The target is an SGNH hydrolase-type esterase domain-containing protein from Burkholderiales, and the binder is a nanobody.

Target sequence: MFSMKTALAALALLAASLAAQAQAQAPVTAPAPAASFDPVVSSADYLAARVRWHRELEAFARADQDGLPPPGGVVFVGSSTVRMWTRLSQDFAGVPGIVNRGFGGSTLADCSLFAHDLVVRYRPRQVIVYAGDNDLAEGRTPLQVLDAFVRFANVVRNELPDARISFVSVKPSPSREHLMPLIRETNHMVSAYLNRLPNSEYIDIFTPMLGADGKPRPELFRGDRLHMTDEGYRLWQSVIASHLVPAH

Starting nanobody: EVQLVESGGGLVQPGGSLTLSCAASGFTFRLFAMAWYRQAPGKKRELVAGIITSGDIHYADSVKGRFTISRDNAKNSVYLQMNSLRAEDTAVYYCAALRAEDEETRTVKTYWGQGTLVTVSS

Structure prediction before any mutation:
């Protein structure tokens, strides 16, 4: 059953994304757009972004000089929620090759521009992406967030054809309640895209972060009402654990 | 304070070569991304090539394979080697230095040289 809002959003997505997505009337026999992101082609945007994120990217490069993660791991990439998951390796101690490449304040657009630096470099068996809430906070639309994710996914699929791509839903942060309709729409659109993408999945942390009243569970968030407490990360751990691809 | 002085521009025949140089002062050179931009008459200024502090390089599609950017941190200089020049390469070429101005907003500030004219004509 389609609502009028859902039907209108679907039509707008189809019209707006003709350059980005294949027309879908039957099961997709090939992934949606195979065109790779070319972060080098958008030269002015890429140069500005490299300058903007220089410290963070150089910190990752220095960490790699001290010990490059072996190939075949699981890379977590995204914004401050990933960066601040300081116990990530301990929380998934039974899963070899966990790599944290979160950087604070980043957008999904940033992740797509740096997909080679953040993901492809490590040749993981799985990439887990959490970003998109900062994009929305900066005024990007859900369609623009989806477009950024599609660009990111295209780079990963083209360079790492066997890697699993997992998107973690944008969380219902109380400090971003004004964005909640956009967050829901973004999660819905990315989930729908992933249904058509081979070897991929949408990981729903959004739903369990809501209480019976439909509002965010307050114990999951710190005093800033944005970043998570240890309880928030335990919830994420419990949801994500069954999605981690085992080492060979 | 920040000074960027381009040199090496001039008249060159199609298919020819030219080396642009940019001498920088008034900042810690090795901590800045360096770039060449160009502006042809009636056109917007466009990026030609950039080189960041790690040494990573980015070229505009129109110059890939013909132009080479390099930097010498000891001489506080950035260079643009231009080969196989075409009439379409005629422009004023600007040296630029880039940095993040504010860690919180991450606004990128660009400092510009005066420019050097390159004319590709028979």
């Amino acid at each position: 059953m389609f609502s009028m809002k859902t039907a209108l959003a679907a039509l707008a997505l189809l019209a707006a994304s003709l350059a980005a997505q294949a027309q879908a009337q039957a099961p997709v026999t090939a992934p949606a757009p195979a065109a790779s992101f070319d972060p080098v082609v958008s030269s002015a945007d890429y140069l500005a972004a490299r300058v903007r994120w220089h410290r963070e990217l150089e910190a990752f490069a220095r960490a790699d000089q001290d010990g490059l993660p072996p190939p075949g791991g699981v890379v977590f990439v995204g914004s401050s929620t990933v960066r601040m998951w300081t116990r990530l390796s301990q929380d998934f101690a039974g899963v070899p090759g966990i790599v944290n490449r979160g950087f604070g304040g980043s957008t999904l657009a940033d992740c797509s521009l740096f997909a080679h630096d953040l993901v492809v470099r490590y040749r993981p068996r799985q990439v887990i992406v959490y970003a998109g809430d900062n994009d929305l906070a900066e005024g990007r639309t859900p369609l623009q967030v989806l477009d950024a994710f599609v660009r990111f996914a295209n780079v990963v699929r083209n360079e790492l054809p066997d890697a699993r791509i997992s998107f973690v839903s944008v969380k219902p942060s109380p400090s971003r309640e004004h964005l909640m309709p956009l967050i829901r729409e973004t999660n819905h659109m990315v989930s729908a895209y992933l249904n058509r993408l081979p070897n991929s999945e949408y990981i729903d942390i959004f739903t369990p972060m809501l209480g019976a009243d439909g509002k965010p569970r307050p114990e999951l968030f710190r005093g800033d009402r944005l970043h998570m407490t240890d309880e928030g990360y335990r919830l994420w751990q419990s949801v994500i654990a069954s999605h981690l691809v085992p080492a060979h | 304070e920040v000074q960027l002085v381009e040199s090496g521009g001039g008249l060159v025949q199609p298919g020819g070569s030219l080396t642009l140089s940019c001498a920088a002062s008034g900042f810690t050179f090795r901590l800045f991304a360096m770039a060449w931009y160009r502006q042809a008459p009636g056109k917007k200024r466009e990026l030609v090539a950039g080189i960041i502090t790690s040494g990573d390089i980015h070229y505009a599609d129109s110059v890939k394979g013909r132009f080479t950017i390099s930097r010498d941190n000891a001489k506080n200089s950035v260079y643009l080697q231009m080969n196989s020049l075409r009439a379409e390469d005629t422009a004023v070429y600007y040296c630029a230095a880039l940095r993040a101005e504010d860690e919180e907003t991450r606004t990128v500030k660009t400092y510009w040289g005066q420019g050097t004219l390159v004319t590709v004509s028979s």

The site is a largely helical stretch from target S43 to E56, where nonpolar L47 and V51 lie among the arginines R50, R52 and R55. Numbering runs sequentially along each chain, not by an antibody scheme. All structures and binding effects here come from computational prediction, not laboratory measurement.

## Variant 1: T53A and S54R

In the binder's CDR2 loop, T53 hydrogen-bonds to target H54, and S54 grazes target R50. The prediction flags T53A with S54R as possibly neutral for affinity, so the start remains the running best.

Binder A53 loses its contact, while R54 forms a salt bridge with target E58 but approaches target R62, a like charge. Gains and costs may cancel.

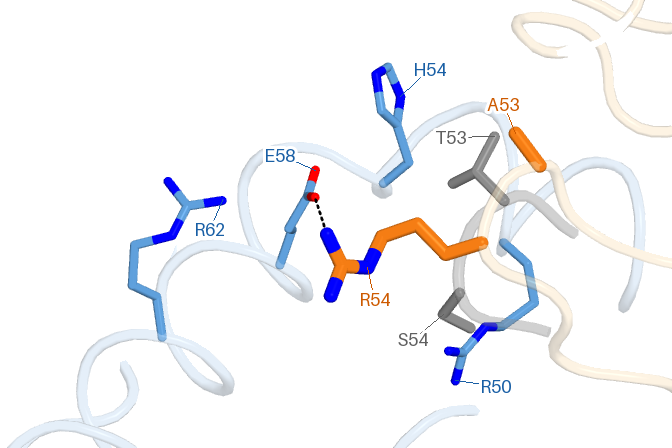
S54R and T53A near target R50, H54, E58 and R62, with old side chains gray, new ones orange and target residues blue. Only one of the repeated predictions is pictured each time, with dashes for its possible hydrogen bonds; some don't hold up in repeat predictions, and the text doesn't count them.

## Variant 2: I52L and E103I

Binder I52 in CDR2 rests against target R50, and E103 in CDR3 pairs with target R55. With I52L and E103I, the modelled complex seems more tightly bound, and this becomes the running best.

Binder L52 still meets target R50, while I103 only brushes target R55. The pose shifts, bringing binder H58 against target R50 but breaking the polar links from binder T53 and D56. These contacts do not readily explain the gain.

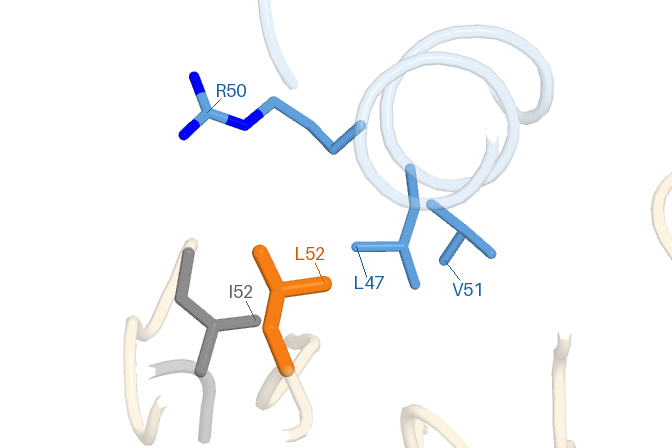
I52L beside target L47, R50 and V51.

## Variant 3: I103Q, R106E and V108E

In CDR3, I103 brushes target R55, R106 lies against target R52 and W53 and pairs with target E56, and V108 covers target V51 and R52. Predicted binding by this triple mutant trails that of the running best by far.

No reliable pose emerges. Reversing the charge at binder position 106 may repel target E56, and glutamate at 108 probably suits target V51 poorly.

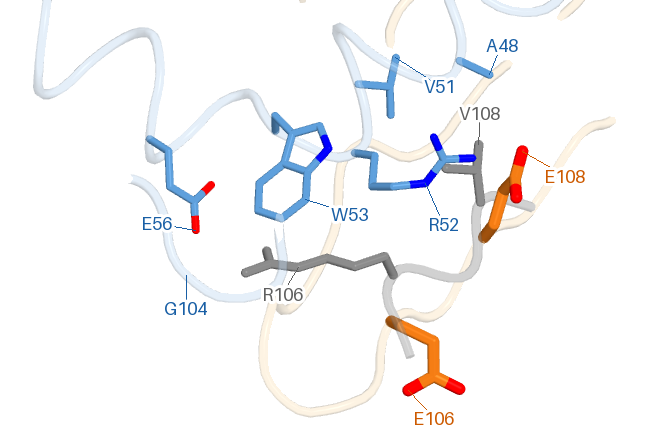
R106E and V108E laid onto the earlier pose, near target V51, R52, W53 and E56.

## Variant 4: A35V and D56S

Binder A35 in CDR1 lightly touches target L47, while D56 in CDR2 currently has no stable partner. Applied to the running best, A35V and D56S are predicted to disfavor binding strongly.

The binder cannot be placed with confidence. Crowding at its position 35 is conceivable, but the sparse original contacts leave the cause open.

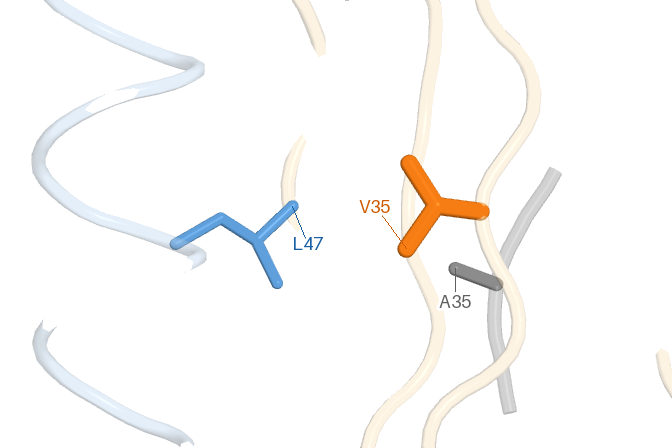
A35V next to target L47.

## Variant 5: L52Y, I103V and R106M

Binder L52 contacts target R50, I103 skims target R55, and R106 engages target R52, W53 and E56. The prediction flags these mutations for a possible large affinity loss.

There is no trustworthy pose to inspect. Methionine cannot keep the salt bridge, and tyrosine may be too bulky, so either could contribute.

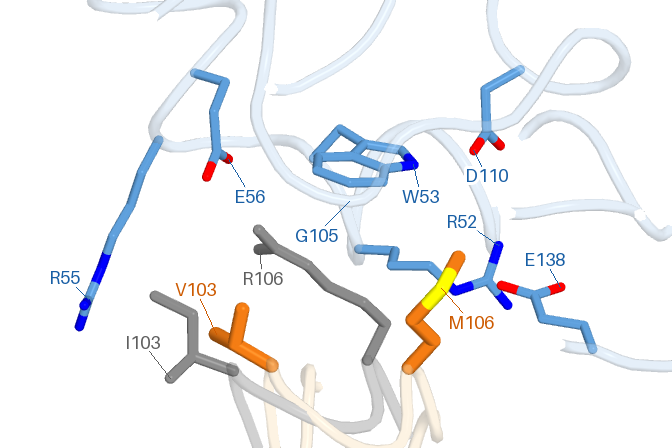
R106M and I103V laid onto the earlier pose, near target R52, W53, R55 and E56.

## Variant 6: S54Y, H58V and A100S

In CDR2, S54 grazes target H54, and H58 leans on target Y46 and R50. In CDR3, A100 just reaches target V51. With all three mutated, the modelled complex seems more tightly bound, and the mutations carry forward.

In a shifted pose, binder Y54 hydrogen-bonds to target R50, V58 sits against target S43 and Y46, and S100 meets target V51 more fully. Binder L52 gains target L47, though some contacts elsewhere disappear. A closer fit along the helix may explain the result, but no single mutation can take credit.

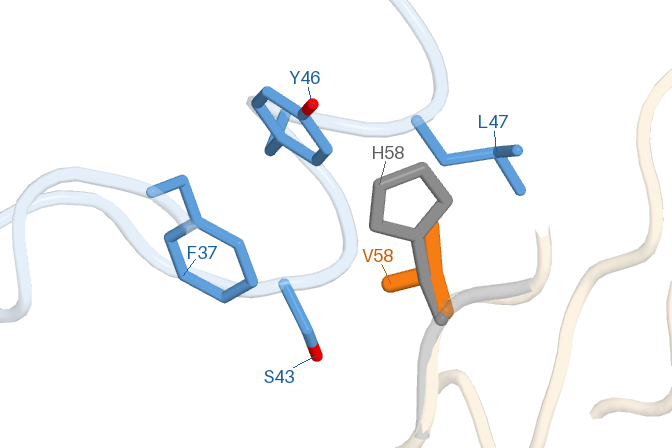
H58V near target S43, Y46 and L47, with the old binder laid onto the new pose.

## Variant 7: D56E and L98M

Binder D56 now forms a salt bridge with target R50, close to the like charge of target D117. L98 in CDR3 touches target V51. Predicted binding by the D56E, L98M variant resembles that of the running best, which stays.

Binder E56 keeps the bridge and hydrogen-bonds to target Y46, while M98 spans target L47 and V51. The pose shifts, and binder R106 loses a hydrogen bond. Both mutations preserve side-chain character, which may be why little changes.

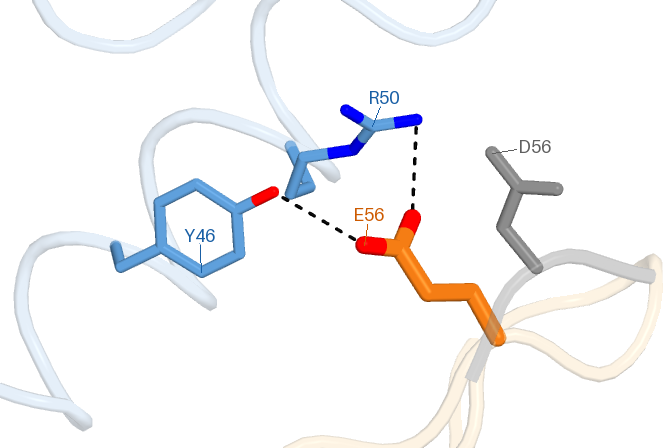
D56E beside target Y46 and R50.

## Variant 8: Y54S and I103E

Binder Y54 contacts target R50 and E58, while I103 scarcely reaches target R55. Both mutations restore starting residues. Applied to the running best, they favor binding in the prediction and are kept.

The pose shifts, and binder S54 only grazes target R50, but E103 regains its salt bridge with target R55. That pairing may outweigh the lost tyrosine contacts, although the two effects are not separated.

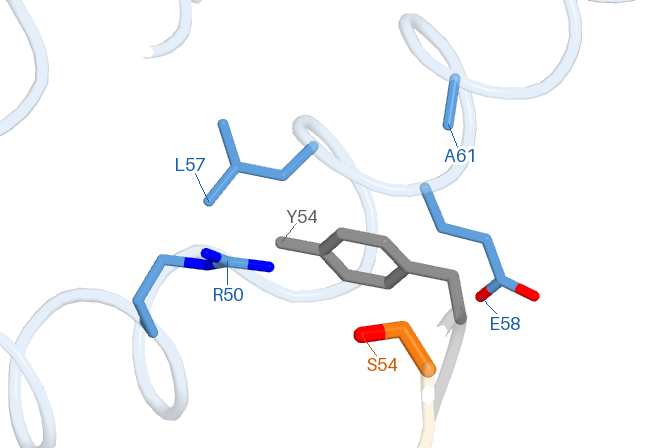
Y54S near target R50 and E58.

## Variant 9: S100L, E103G and T105R

In CDR3, S100 now brushes target V51 and H54, E103 pairs with target R55, and T105 has no lasting contact. The prediction flags this set as possibly leaving affinity unchanged, and it is not kept.

Binder L100 settles against target R52 and H54, while G103 and R105 lack steady partners. The added packing may offset the lost salt bridge, or that bridge may matter little.

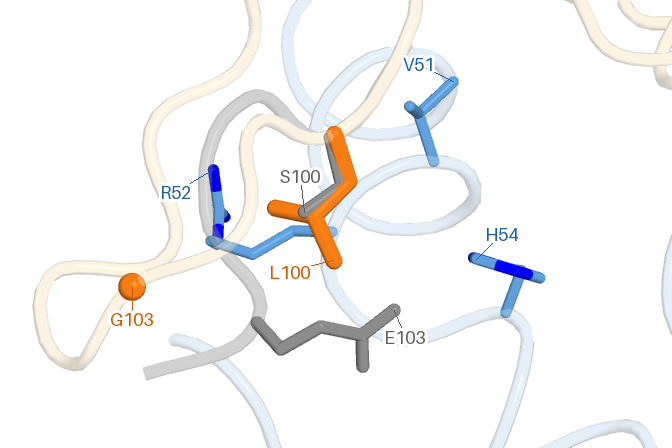
S100L and E103G near target V51, R52 and H54, with the old binder laid onto the new pose.

## Variant 10: E103Q and V108W

Binder E103 pairs with target R55, and V108 lies over target V51 and R52. With E103Q and V108W, the modelled complex seems more loosely bound.

Binder Q103 moves to target R52, W53 and E56, and W108 adds target A48. In the shifted pose, binder R106 trades target W53 and E56 for E138 and nears the positive target R52. Its displacement plausibly accounts for the loss.

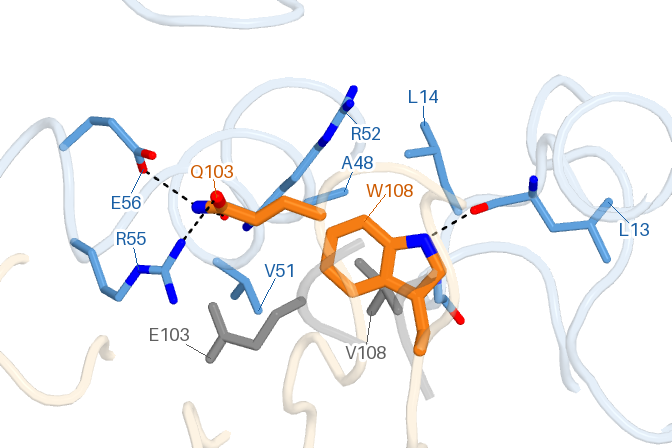
V108W and E103Q near target A48, V51, R52, R55 and E56, with the old binder laid onto the new pose.

## Variant 11: V58H, S100A and E103G

Binder V58 contacts target S43 and Y46, S100 skims target V51 and H54, and E103 pairs with target R55. Computed binding by this variant falls far behind that of the running best.

The binder adopts a different pose, with H58 on target Y46, A100 on target R52 and G103 unengaged. Since E103G is tolerated in variant 9, suspicion falls on the other two mutations, although binder L100 may compensate there.

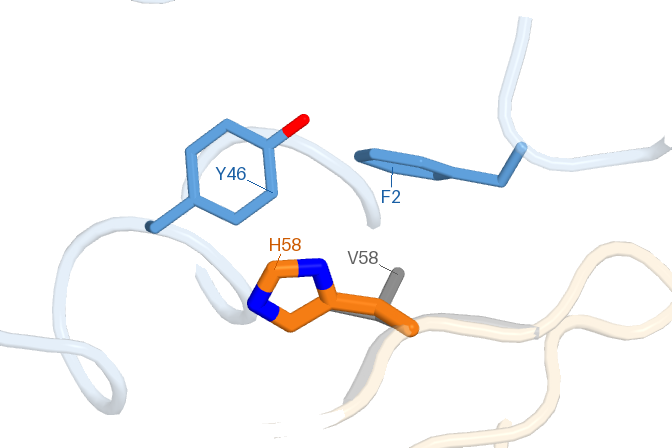
V58H near target F2 and Y46, with the old binder laid onto the new pose.

## Variant 12: R106L and V108F

Binder R106 hydrogen-bonds to the backbone of target R52, rests on target W53 and pairs with target E56. Binder V108 covers target V51 and R52. Applied to the running best, R106L and V108F are expected to disfavor binding sharply.

No dependable pose results. Leucine cannot supply arginine's polar interactions, and phenylalanine may crowd the helix.

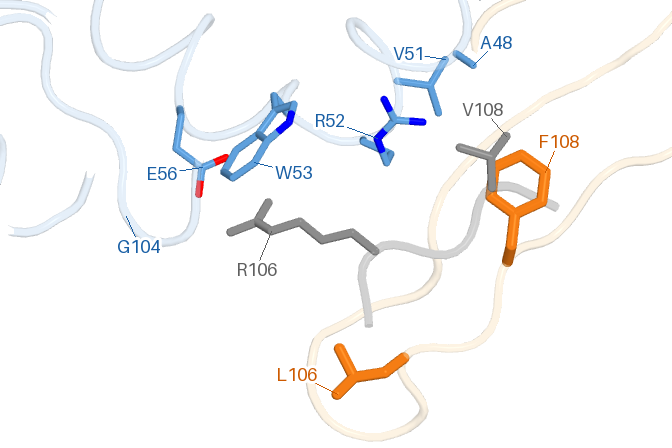
R106L and V108F laid onto the earlier pose, near target V51, R52, W53 and E56.

## Variant 13: A35F, R106Y and V108L

Binder A35 grazes target L47, while R106 and V108 together cover target V51, R52, W53 and E56. The prediction flags this combination for a possible steep drop in affinity.

The binder's placement is again uncertain. Tyrosine lacks the charge to pair with target E56, and phenylalanine may not fit where alanine sits.

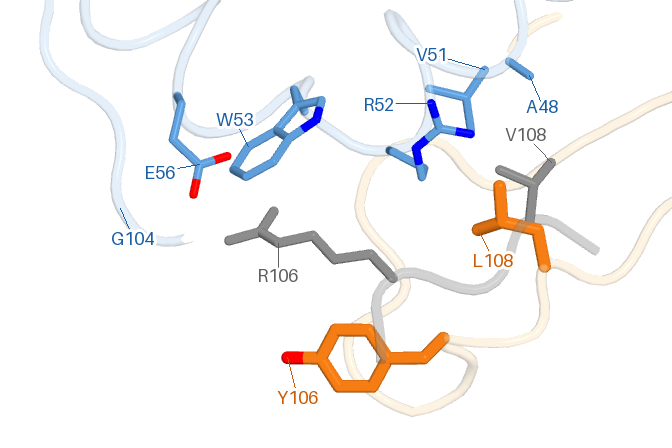
R106Y and V108L laid onto the earlier pose, near target V51, R52, W53 and E56.

## Variant 14: D56E and R106I

Binder D56 and R106 form salt bridges with target R50 and E56, respectively. With D56E and R106I, the modelled complex seems far more loosely bound.

The pose changes. Binder E56 still pairs with target R50, but I106 moves to target G104 and G105. Because D56E is tolerated in variant 7, losing the arginine is the likelier cause.

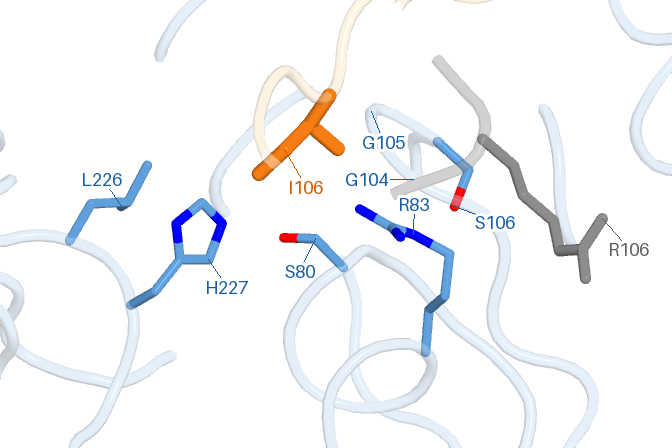
R106I near target G104 and G105, with the old binder laid onto the new pose.

## Variant 15: A35V and R106Q

Binder A35 just reaches target L47, and R106 engages target R52, W53 and E56. Predicted binding by the A35V, R106Q variant trails that of the running best by a wide margin.

In a shifted pose, binder V35 and V58 meet target L47, while the binder's own L47 loses it. Binder Q106 still touches target R52 and W53, without the salt bridge or hydrogen bond. Packing alone may be insufficient, but A35V also appears in variant 4 and could share the blame.

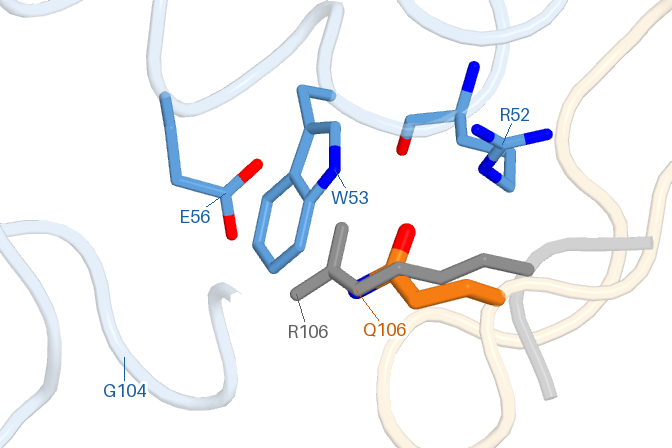
R106Q beside target R52, W53 and E56.

## What the target wants

The overall best is variant 8: EVQLVESGGGLVQPGGSLTLSCAASGFTFRLFAMAWYRQAPGKKRELVAGILTSGDIVYADSVKGRFTISRDNAKNSVYLQMNSLRAEDTAVYYCAALRSEDEETRTVKTYWGQGTLVTVSS

It differs from the start by I52L, H58V and A100S and is predicted to bind far better, with moderate confidence in the modelled interface.

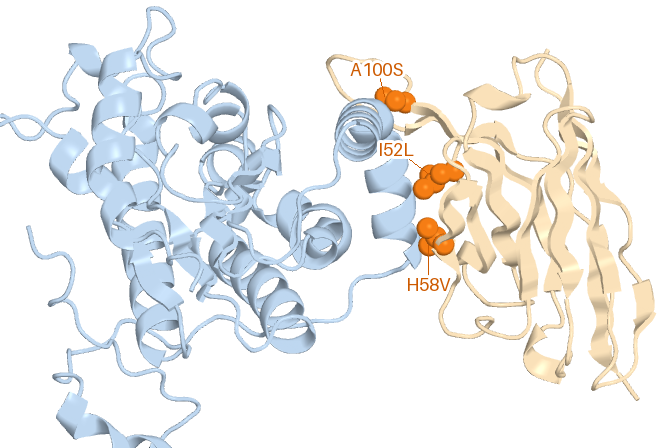
The final complex, with the target pale blue, the binder pale orange and side chains that differ from the start as orange spheres.

The predictions favor aliphatic side chains along the helix: binder framework L47 on target S43, A44 and L47, binder L52 on target L47 and R50, binder V58 on target S43 and Y46, and binder L98 and V108 on target V51. Serine or leucine appears acceptable at binder position 100.

Around this patch, they favor complementary charges. Binder D56 faces target R50, and glutamate there seems tolerated. Binder E103 faces target R55, though it can be spared in some contexts. The clearest preference is for binder R106, which combines packing, a hydrogen bond and a salt bridge across target R52, W53 and E56. Every variant replacing it fares far worse, although none changes it alone.

With the same caution about combined mutations, the predictions favor keeping that arginine and avoiding larger side chains at binder positions 35 and 108.